# Mutating a minibinder against a Sel1 repeat family protein

The target was a Sel1 repeat family protein from Alphaproteobacteria.

Target sequence: MLNTKKGANLLNKIFKKFIFCKIFFIFVILNNASNSQEIRDLEKSINELTAEANQGNVDAQYSLGRIALENKNPPDHSGAAYWFRIAAESNHIESQEILGALLFSGLGVPPNPKEAYIWWKKAALSGSVKAQASLGVLYALGSGVEKSSIHAYKWLTIAAFFGNKNAQVQRDESVALQMTADEIRTAQQLVEETIKNIKK

Starting binder sequence: DSPEVKKARRLVRFLQRLSMKYMAEYYIADKRGDDEAADEAWAQAIKAVKVILKLLKEFPQHETNMLSPDGEDDDEENFALYQRLAQ

Structure prediction before any mutation:
């Protein structure tokens, strides 16, 4: 008899694979539908995906946000923000990343750098290297947070540590040029403290 | 405020909007798997941020005013000035 934890993990893997295949099929049809039956089949599939999203399926929520952004002409930025917010509230990292970008730029929602900071900080602590670099930009500009070269240096250093070479360049070629040696030492101490709290 | 400070403030606001646009493009391009477009968008965002920081350092007595949104902008004039400062 398999224990319930092993069986639940296997079922979750199979379910994720099934949802991924469904989502891939929807994208293929969106790019190729040319007749009334194909359009009606696509509408039915999107309605089913929407029902799954409304029932709390985070991958479905994320996919509807991407369909709004990538497969509508013009892009439905407000519909994208709606679905990405729901998924982001369920700790979906990629949804937190994109929602932060929409809020920061004011695409489909009023610009809100304070809220962009909240979502990007959550994503950054969950291991999002892109969000770590974006926090560096927010602190460098004082956008949504009080301007701080020390915190900008810290987050760009963390992003660089996890492989973001663009963050390293930003740190060295702009942010560091605004800082004293003492400020850089302070930021480096904060890196050591903060990096322990980052998942992975 | 001097005409130089007013011109710099308008440029900083323009560059803030430009960097925001490129940050959004970065995430969108990355999600569609277009690494070249994502790298270019990031580079453009950072180039704008570098000029913002340079302007803030040049006008430290007015830093808070430089970051405040207000006023009408001439985007064509601002882009031309940005191109000269960013080379």
């Amino acid at each position: 008899m398999l224990n319930t934890k092993k069986g639940a993990n296997l079922l979750n893997k199979i379910f994720k694979k099934f949802i991924f295949c469904k989502i891939f099929f929807i994208f293929v049809i969106l790019n190729n539908a040319s007749n009334s039956q194909e359009i009606r089949d696509l509408e039915k599939s999107i309605n089913e995906l929407t029902a799954e999203a409304n029932q709390g399926n985070v991958d479905a929520q994320y996919s509807l946000g991407r369909i709004a952004l990538e497969n509508k002409n013009p892009p439905d930025h407000s519909g994208a923000a709606y679905w990405f917010r729901i998924a982001a509230e369920s700790n979906h990292i990629e949804s937190q990343e994109i929602l932060g970008a929409l809020l920061f730029s004011g695409l489909g929602v009023p610009p809100n750098p304070k809220e962009a900071y909240i979502w990007w900080k959550k994503a950054a602590l969950s291991g999002s290297v892109k969000a770590q670099a974006s926090l560096g930009v927010l602190y460098a500009l004082g956008s949504g947070v009080e301007k701080s070269s020390i915190h900008a240096y810290k987050w760009l250093t963390i992003a660089a540590f996890f492989g973001n070479k663009n963050a390293q360049v930003q740190r060295d070629e702009s942010v560091a040029l605004q800082m004293t040696a003492d400020e850089i030492r302070t930021a480096q101490q904060l890196v050591e403290e903060t990096i322990k709290n980052i998942k992975k | 405020d001097s005409p130089e400070v007013k011109k710099a403030r308008r440029l900083v606001r323009f560059l803030q909007r430009l960097s925001m646009k490129y940050m959004a493009e970065y995430y969108i391009a990355d999600k569609r798997g277009d690494d070249e477009a994502a790298d270019e968008a990031w580079a453009q965002a950072i180039k704008a941020v570098k000029v913002i920081l340079k302007l803030l350092k040049e006008f430290p007595q007015h830093e808070t005013n430089m970051l405040s949104p207000d006023g009408e902008d001439d985007d064509e004039e601002n882009f031309a000035l940005y191109q000269r400062l960013a080379q």

All structures and mutational effects described here were computed rather than measured by experiment.

## Trial 1. Tryptophan 42 to glutamine and lysine 50 to threonine

Both mutations lay in the binder's second helix. Trp42 rested against the target's Ala133 and Asn166, while Lys50 formed a salt bridge with target Glu173 and touched Ser174.

For this variant, the predicted affinity improved, and it replaced the starting design as the parent. Gln42 hydrogen-bonded to Asn166, and Thr50 kept the Ser174 contact without the salt bridge. Elsewhere, binder Ile46 reached Asn166, and the backbone of binder Met20 bonded to target Ser105. An amide may have suited the polar Asn166 better than a bulky ring did, although the two mutations were not tested separately.

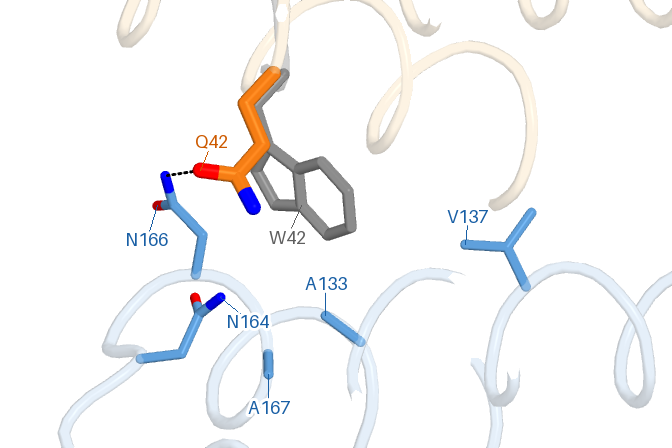
Tryptophan 42 to glutamine near target Ala133, Asn164 and Asn166, with the old side chain in gray, the new one in orange and target residues in blue. In every panel, a dashed line is a polar contact in that particular model; the discussion ignores those that don't recur across predictions.

## Trial 2. Lysine 31 to alanine

Lys31, in the binder's first helix, lay against the target's Ile98 and formed salt bridges with Glu94 and Glu97, but also sat near the like charge of target Lys130. Its backbone hydrogen-bonded to target Arg66.

The mutation yielded a binder predicted to grip the target more firmly than the parent did, and it was carried forward. Ala31 kept only the backbone bond. Relief from repulsion by Lys130, together with alanine's preference for helices, may have outweighed the lost salt bridges, which are often worth little when exposed to water.

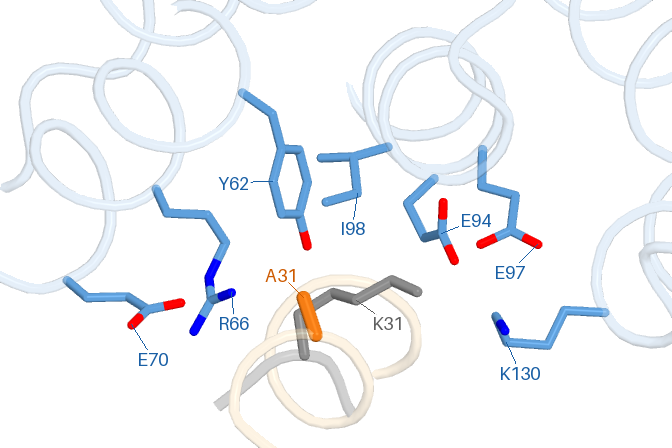
Lysine 31 to alanine, with target Arg66, Glu94, Glu97, Ile98 and Lys130.

## Trial 3. Alanine 31 to glycine, leucine 53 to aspartate and lysine 57 to arginine

Ala31 held the backbone bond to target Arg66. In the binder's second helix, Leu53 packed against the target's Ala140 and Ser174, and Lys57 hydrogen-bonded to the backbone of target Leu177.

The binder bearing these mutations underperformed the parent in the predictions and was set aside. Gly31 kept its bond, but nearby binder Ile28 lost contact with target Leu69. Asp53 left Ala140 and hydrogen-bonded to target Ser174 and Gln178, while Arg57 exchanged the Leu177 bond for contact with Gln178. A charge in a partly nonpolar site could have been costly, as could a flexible glycine in a helix, but neither was isolated as the cause.

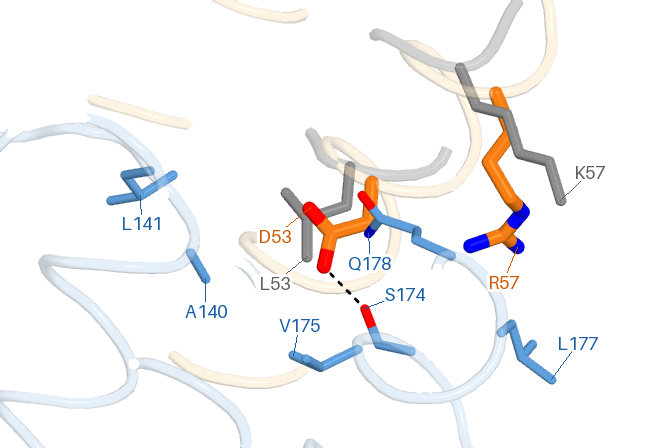
Leucine 53 to aspartate and lysine 57 to arginine, with target Ala140, Ser174, Leu177 and Gln178.

## Trial 4. Serine 19 to threonine, methionine 20 to lysine and threonine 50 to lysine

In the binder's first helix, Ser19 had no lasting contact with the target, while Met20 lay against target Phe104 and Ser105 and bonded to the latter through its backbone. Thr50 touched target Ser174.

Predicted binding was enhanced in this mutant, which became the parent. Thr19 grazed the target's Phe104, Val137 and Leu141. Lys20 preserved methionine's contacts, presumably through its long hydrocarbon stem, and Lys50 restored the salt bridge to Glu173. Binder Met23 and Leu67 also gained contact with target Val137 and Lys147, respectively, while binder Asp30 came near the like charge of Glu97. The restored bridge and extra packing may both have helped, which would suggest that the first trial's gain came from Gln42.

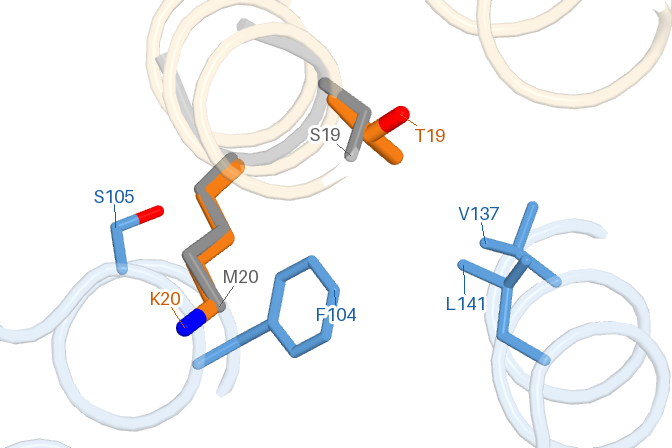
Methionine 20 to lysine and serine 19 to threonine, with target Phe104, Ser105, Val137 and Leu141.

## Trial 5. Alanine 24 to histidine and tyrosine 26 to phenylalanine

Both positions lay in the binder's first helix. Ala24 only brushed the target's Ala101, Ser105 and Leu107, and Tyr26 leaned on target Lys130.

Compared with the parent, the pair produced equivalent predicted binding and was not retained. His24 packed against Leu107 and Phe26 stayed on Lys130, suggesting that the tyrosine hydroxyl was dispensable. Gains elsewhere, including a backbone bond from binder Asp39 to target Asn166, may have been offset as binder Leu53 lost contacts with target Val175 and Gln178.

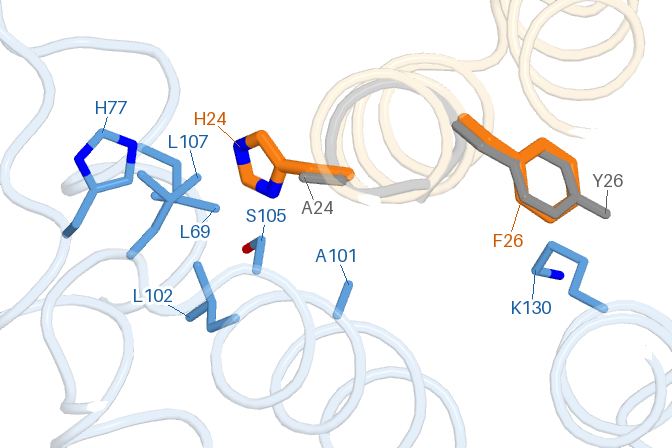
Alanine 24 to histidine and tyrosine 26 to phenylalanine, with target Ala101, Ser105, Leu107 and Lys130.

## Trial 6. Arginine 32 to valine and alanine 43 to serine

Arg32, in the binder's first helix, made glancing contact with target Arg66 and Glu70. Ala43, in the second, just reached target Asn166.

In silico, this variant's affinity was on par with that of the parent, which was kept. Val32 settled against Glu70, and Ser43 made no stable contact. Binder Ala31 reached target Ile98, but the hydrogen bonds from binder Lys20 to Ser105 and from Gln42 to target Asn164 were lost. Both mutated positions appeared to be peripheral.

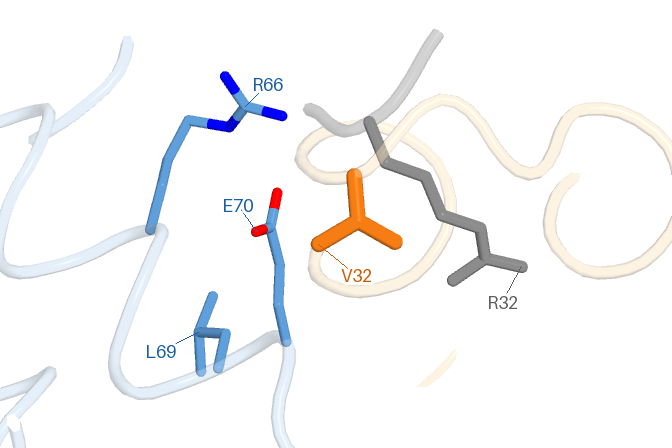
Arginine 32 to valine, with target Arg66, Leu69 and Glu70.

## Trial 7. Alanine 43 to valine

Binder Ala43, with its faint contact to target Asn166, was next mutated alone.

For the valine variant, the computed affinity held steady, and the parent stayed. Val43 likewise only skimmed Asn166, so its extra methyl groups apparently found little to bury themselves against.

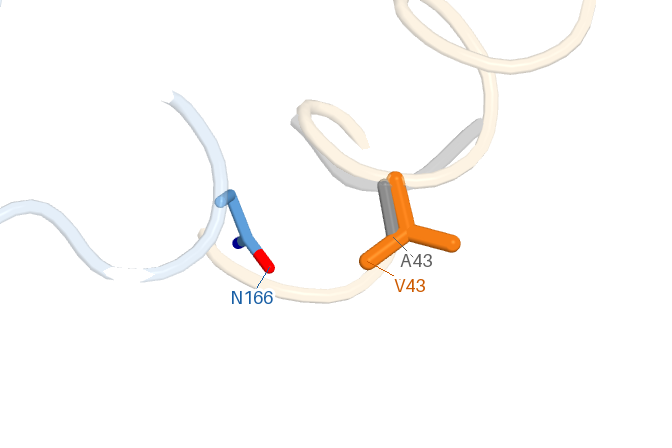
Alanine 43 to valine beside target Asn166.

## Trial 8. Glutamate 63 to valine

Glu63, in the binder's third helix, lay against the target loop residue Lys147 and formed a salt bridge with it.

The mutation yielded a binder expected to hold the target about as firmly as the parent, and it was not adopted. Val63 hardly reached Lys147. Elsewhere, binder Arg32 settled on target Glu70, and Asp30 was no longer close to target Glu97. The lost bridge probably contributed little, although these shifts could have masked a cost.

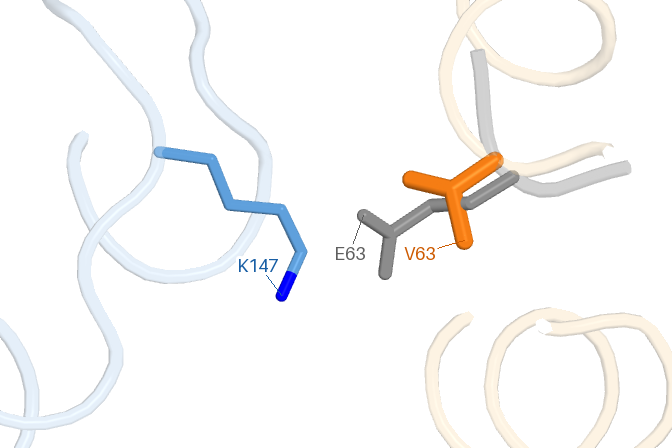
Glutamate 63 to valine beside target Lys147.

## Trial 9. Tyrosine 26 to leucine and lysine 57 to phenylalanine

Binder Tyr26 rested on target Lys130, and binder Lys57 donated a hydrogen bond to the backbone of target Leu177.

The binder bearing both mutations performed like the parent in the calculations and was not pursued. Leu26 kept only a light touch on Lys130, while Phe57 gave up the hydrogen bond and lay against target Gln178. Either both positions were tolerant, or new packing compensated for the losses.

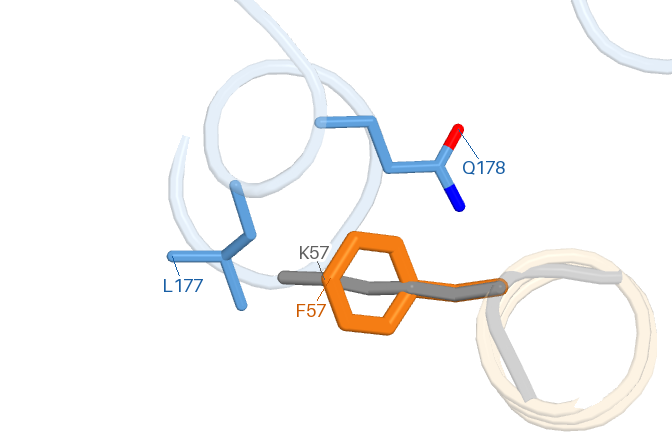
Lysine 57 to phenylalanine, with target Leu177 and Gln178.

## Trial 10. Lysine 57 to methionine

This mutation replaced the binder's Lys57, and its amino group bonded to target Leu177, with an uncharged chain of similar length.

Predicted binding was preserved, and the parent was unchanged. Met57 packed against target Leu177 and Gln178, while binder Leu53 lost its backbone bond to Gln178. As with phenylalanine, packing seemed able to stand in for the lysine's hydrogen bond.

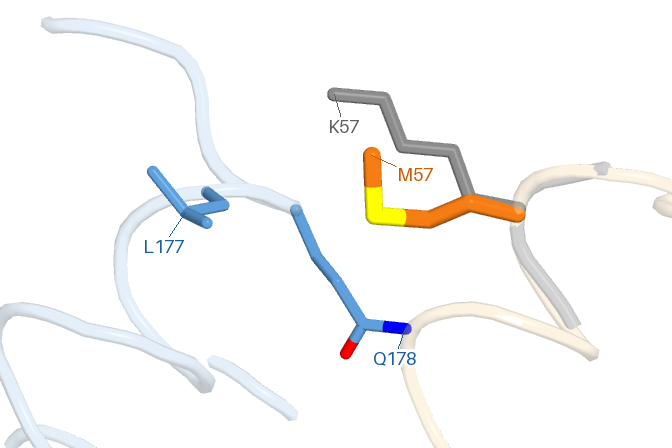
Lysine 57 to methionine, with target Leu177 and Gln178.

## Trial 11. Tyrosine 27 to valine and valine 49 to leucine

Tyr27, in the binder's first helix, sat among the target's Glu97, Ala101, Trp120 and Lys130. It hydrogen-bonded to target Ser134 and to the backbone of Lys130 and Ala131. Val49, in the second helix, touched target Leu141.

Compared with the parent, the pair produced far looser predicted binding and was discarded. The variant could not be placed reliably on the target, so no new contacts could be assigned. Valine could neither fill the tyrosine's site nor replace its hydrogen bonds, making this the likelier cause, although crowding by Leu49 was not excluded.

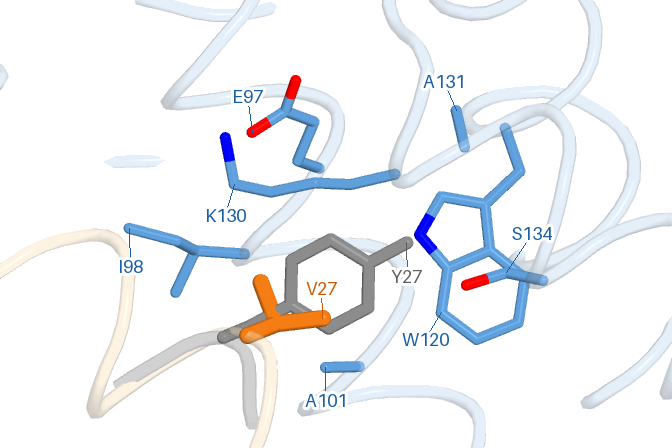
Tyrosine 27 to valine, with target Glu97, Ala101, Trp120, Lys130, Ala131 and Ser134.

## Trial 12. Aspartate 30 to threonine

Asp30, in the binder's first helix, formed a salt bridge with target Lys130 but also lay near the negatively charged target Glu97.

In silico, the variant's affinity matched that of the parent, which remained in place. Thr30 still packed against Lys130. Removing the charge eliminated an attraction and a repulsion together, and the two may have roughly cancelled.

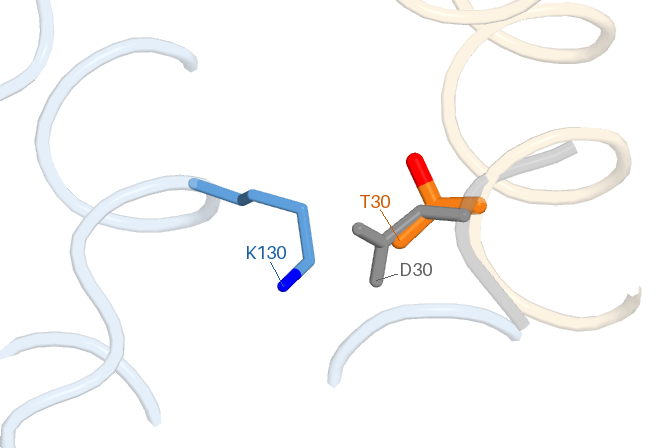
Aspartate 30 to threonine beside target Lys130.

## Trial 13. Lysine 50 to arginine

Binder Lys50 lay against the target's Glu173 and Ser174 and formed a salt bridge with the glutamate.

For the arginine variant, the predicted affinity was essentially unchanged, and lysine was kept. Arg50 maintained the bridge and the Ser174 contact, suggesting that either long, positive side chain could serve.

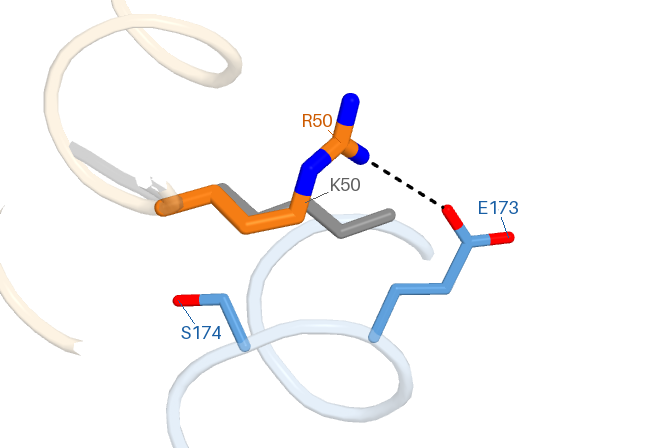
Lysine 50 to arginine, with target Glu173 and Ser174.

## Trial 14. Alanine 43 to leucine

Binder Ala43, at the fringe of target Asn166, was replaced with a larger nonpolar residue.

The mutation yielded a binder modelled to grip just as firmly as the parent, and it was not carried forward. Leu43 did pack against Asn166, but a hydrocarbon probably gained little from touching a polar amide. Serine, valine and leucine had now all been tolerated here.

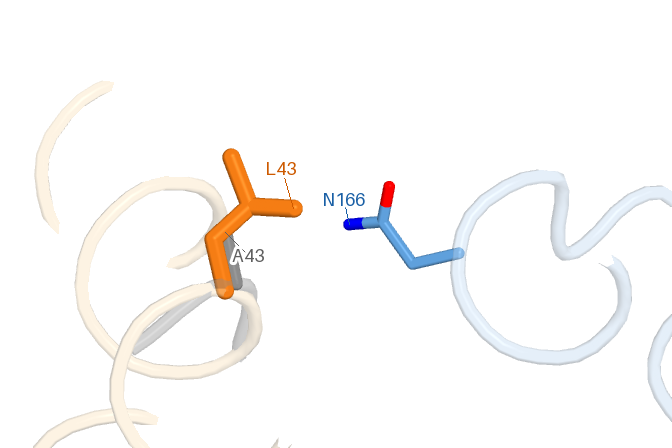
Alanine 43 to leucine beside target Asn166.

## Trial 15. Alanine 24 to lysine and glutamine 42 to asparagine

Binder Ala24 lightly touched the target's Ala101, Ser105 and Leu107. Binder Gln42 hydrogen-bonded to target Asn164 and Asn166.

The binder bearing these mutations was predicted to underperform the parent and was set aside. Lys24 packed against Ser105 and Leu107, whereas Asn42 lost the hydrogen bonds and only grazed Asn166. Binder Lys20 also lost its backbone bond to Ser105. Asparagine, one methylene shorter than glutamine, probably could not reach its partners, although Lys24 may have shared responsibility.

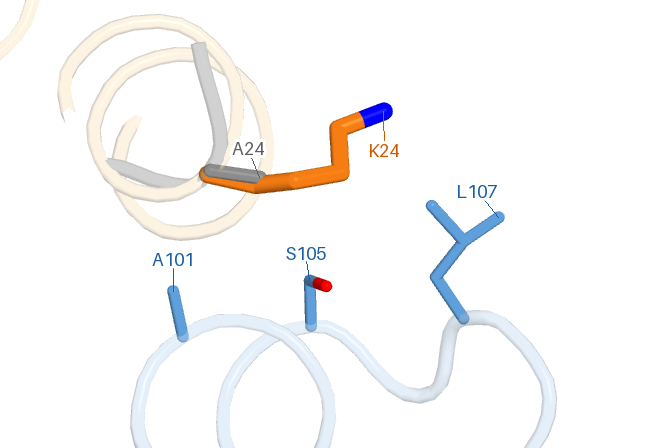
Alanine 24 to lysine, with target Ala101, Ser105 and Leu107.

## The final design

The best design was that of trial 4. It differed from the start by Thr19, Lys20, Ala31 and Gln42, with Lys50 restored. Its predicted binding was far better than that of the starting binder, and its interface was modelled with confidence.

Final binder sequence: DSPEVKKARRLVRFLQRLTKKYMAEYYIADARGDDEAADEAQAQAIKAVKVILKLLKEFPQHETNMLSPDGEDDDEENFALYQRLAQ

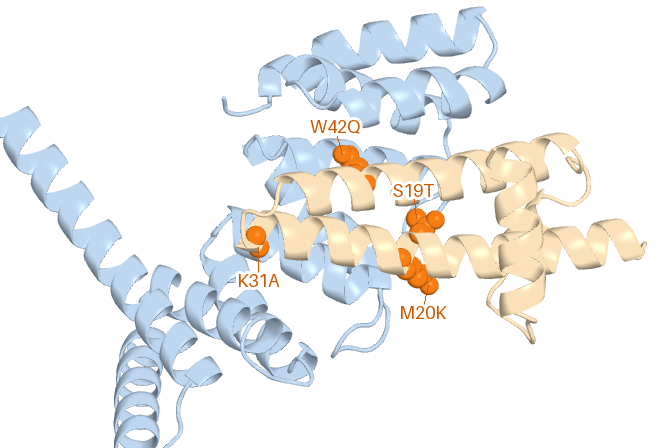
The whole final complex, with the target in pale blue, the binder in pale orange and side chains that differ from the start as orange spheres.

## What the predictions favored

On the binder's first helix, the predictions favored tyrosine at 27, with its ring against target Ala101 and Trp120 and its hydrogen bonds to Lys130, Ala131 and Ser134. Long side chains at 20 and 23 covered target Phe104, and alanine was preferred to lysine at 31.

On the second helix, they favored glutamine at 42 to reach target Asn164 and Asn166, and lysine or arginine at 50 opposite Glu173. Nonpolar binder residues at 49, 52 and 53 covered target Ala140 and Leu141. Binder positions 26, 30, 32, 43, 57 and 63 accepted substitutions without a predicted gain.

The chief changes to avoid appeared to be shrinking binder Tyr27, shortening Gln42 and placing a negative charge at 53, although each was tested only alongside other mutations. Throughout, an added contact or salt bridge was not in itself a reliable sign of tighter predicted binding.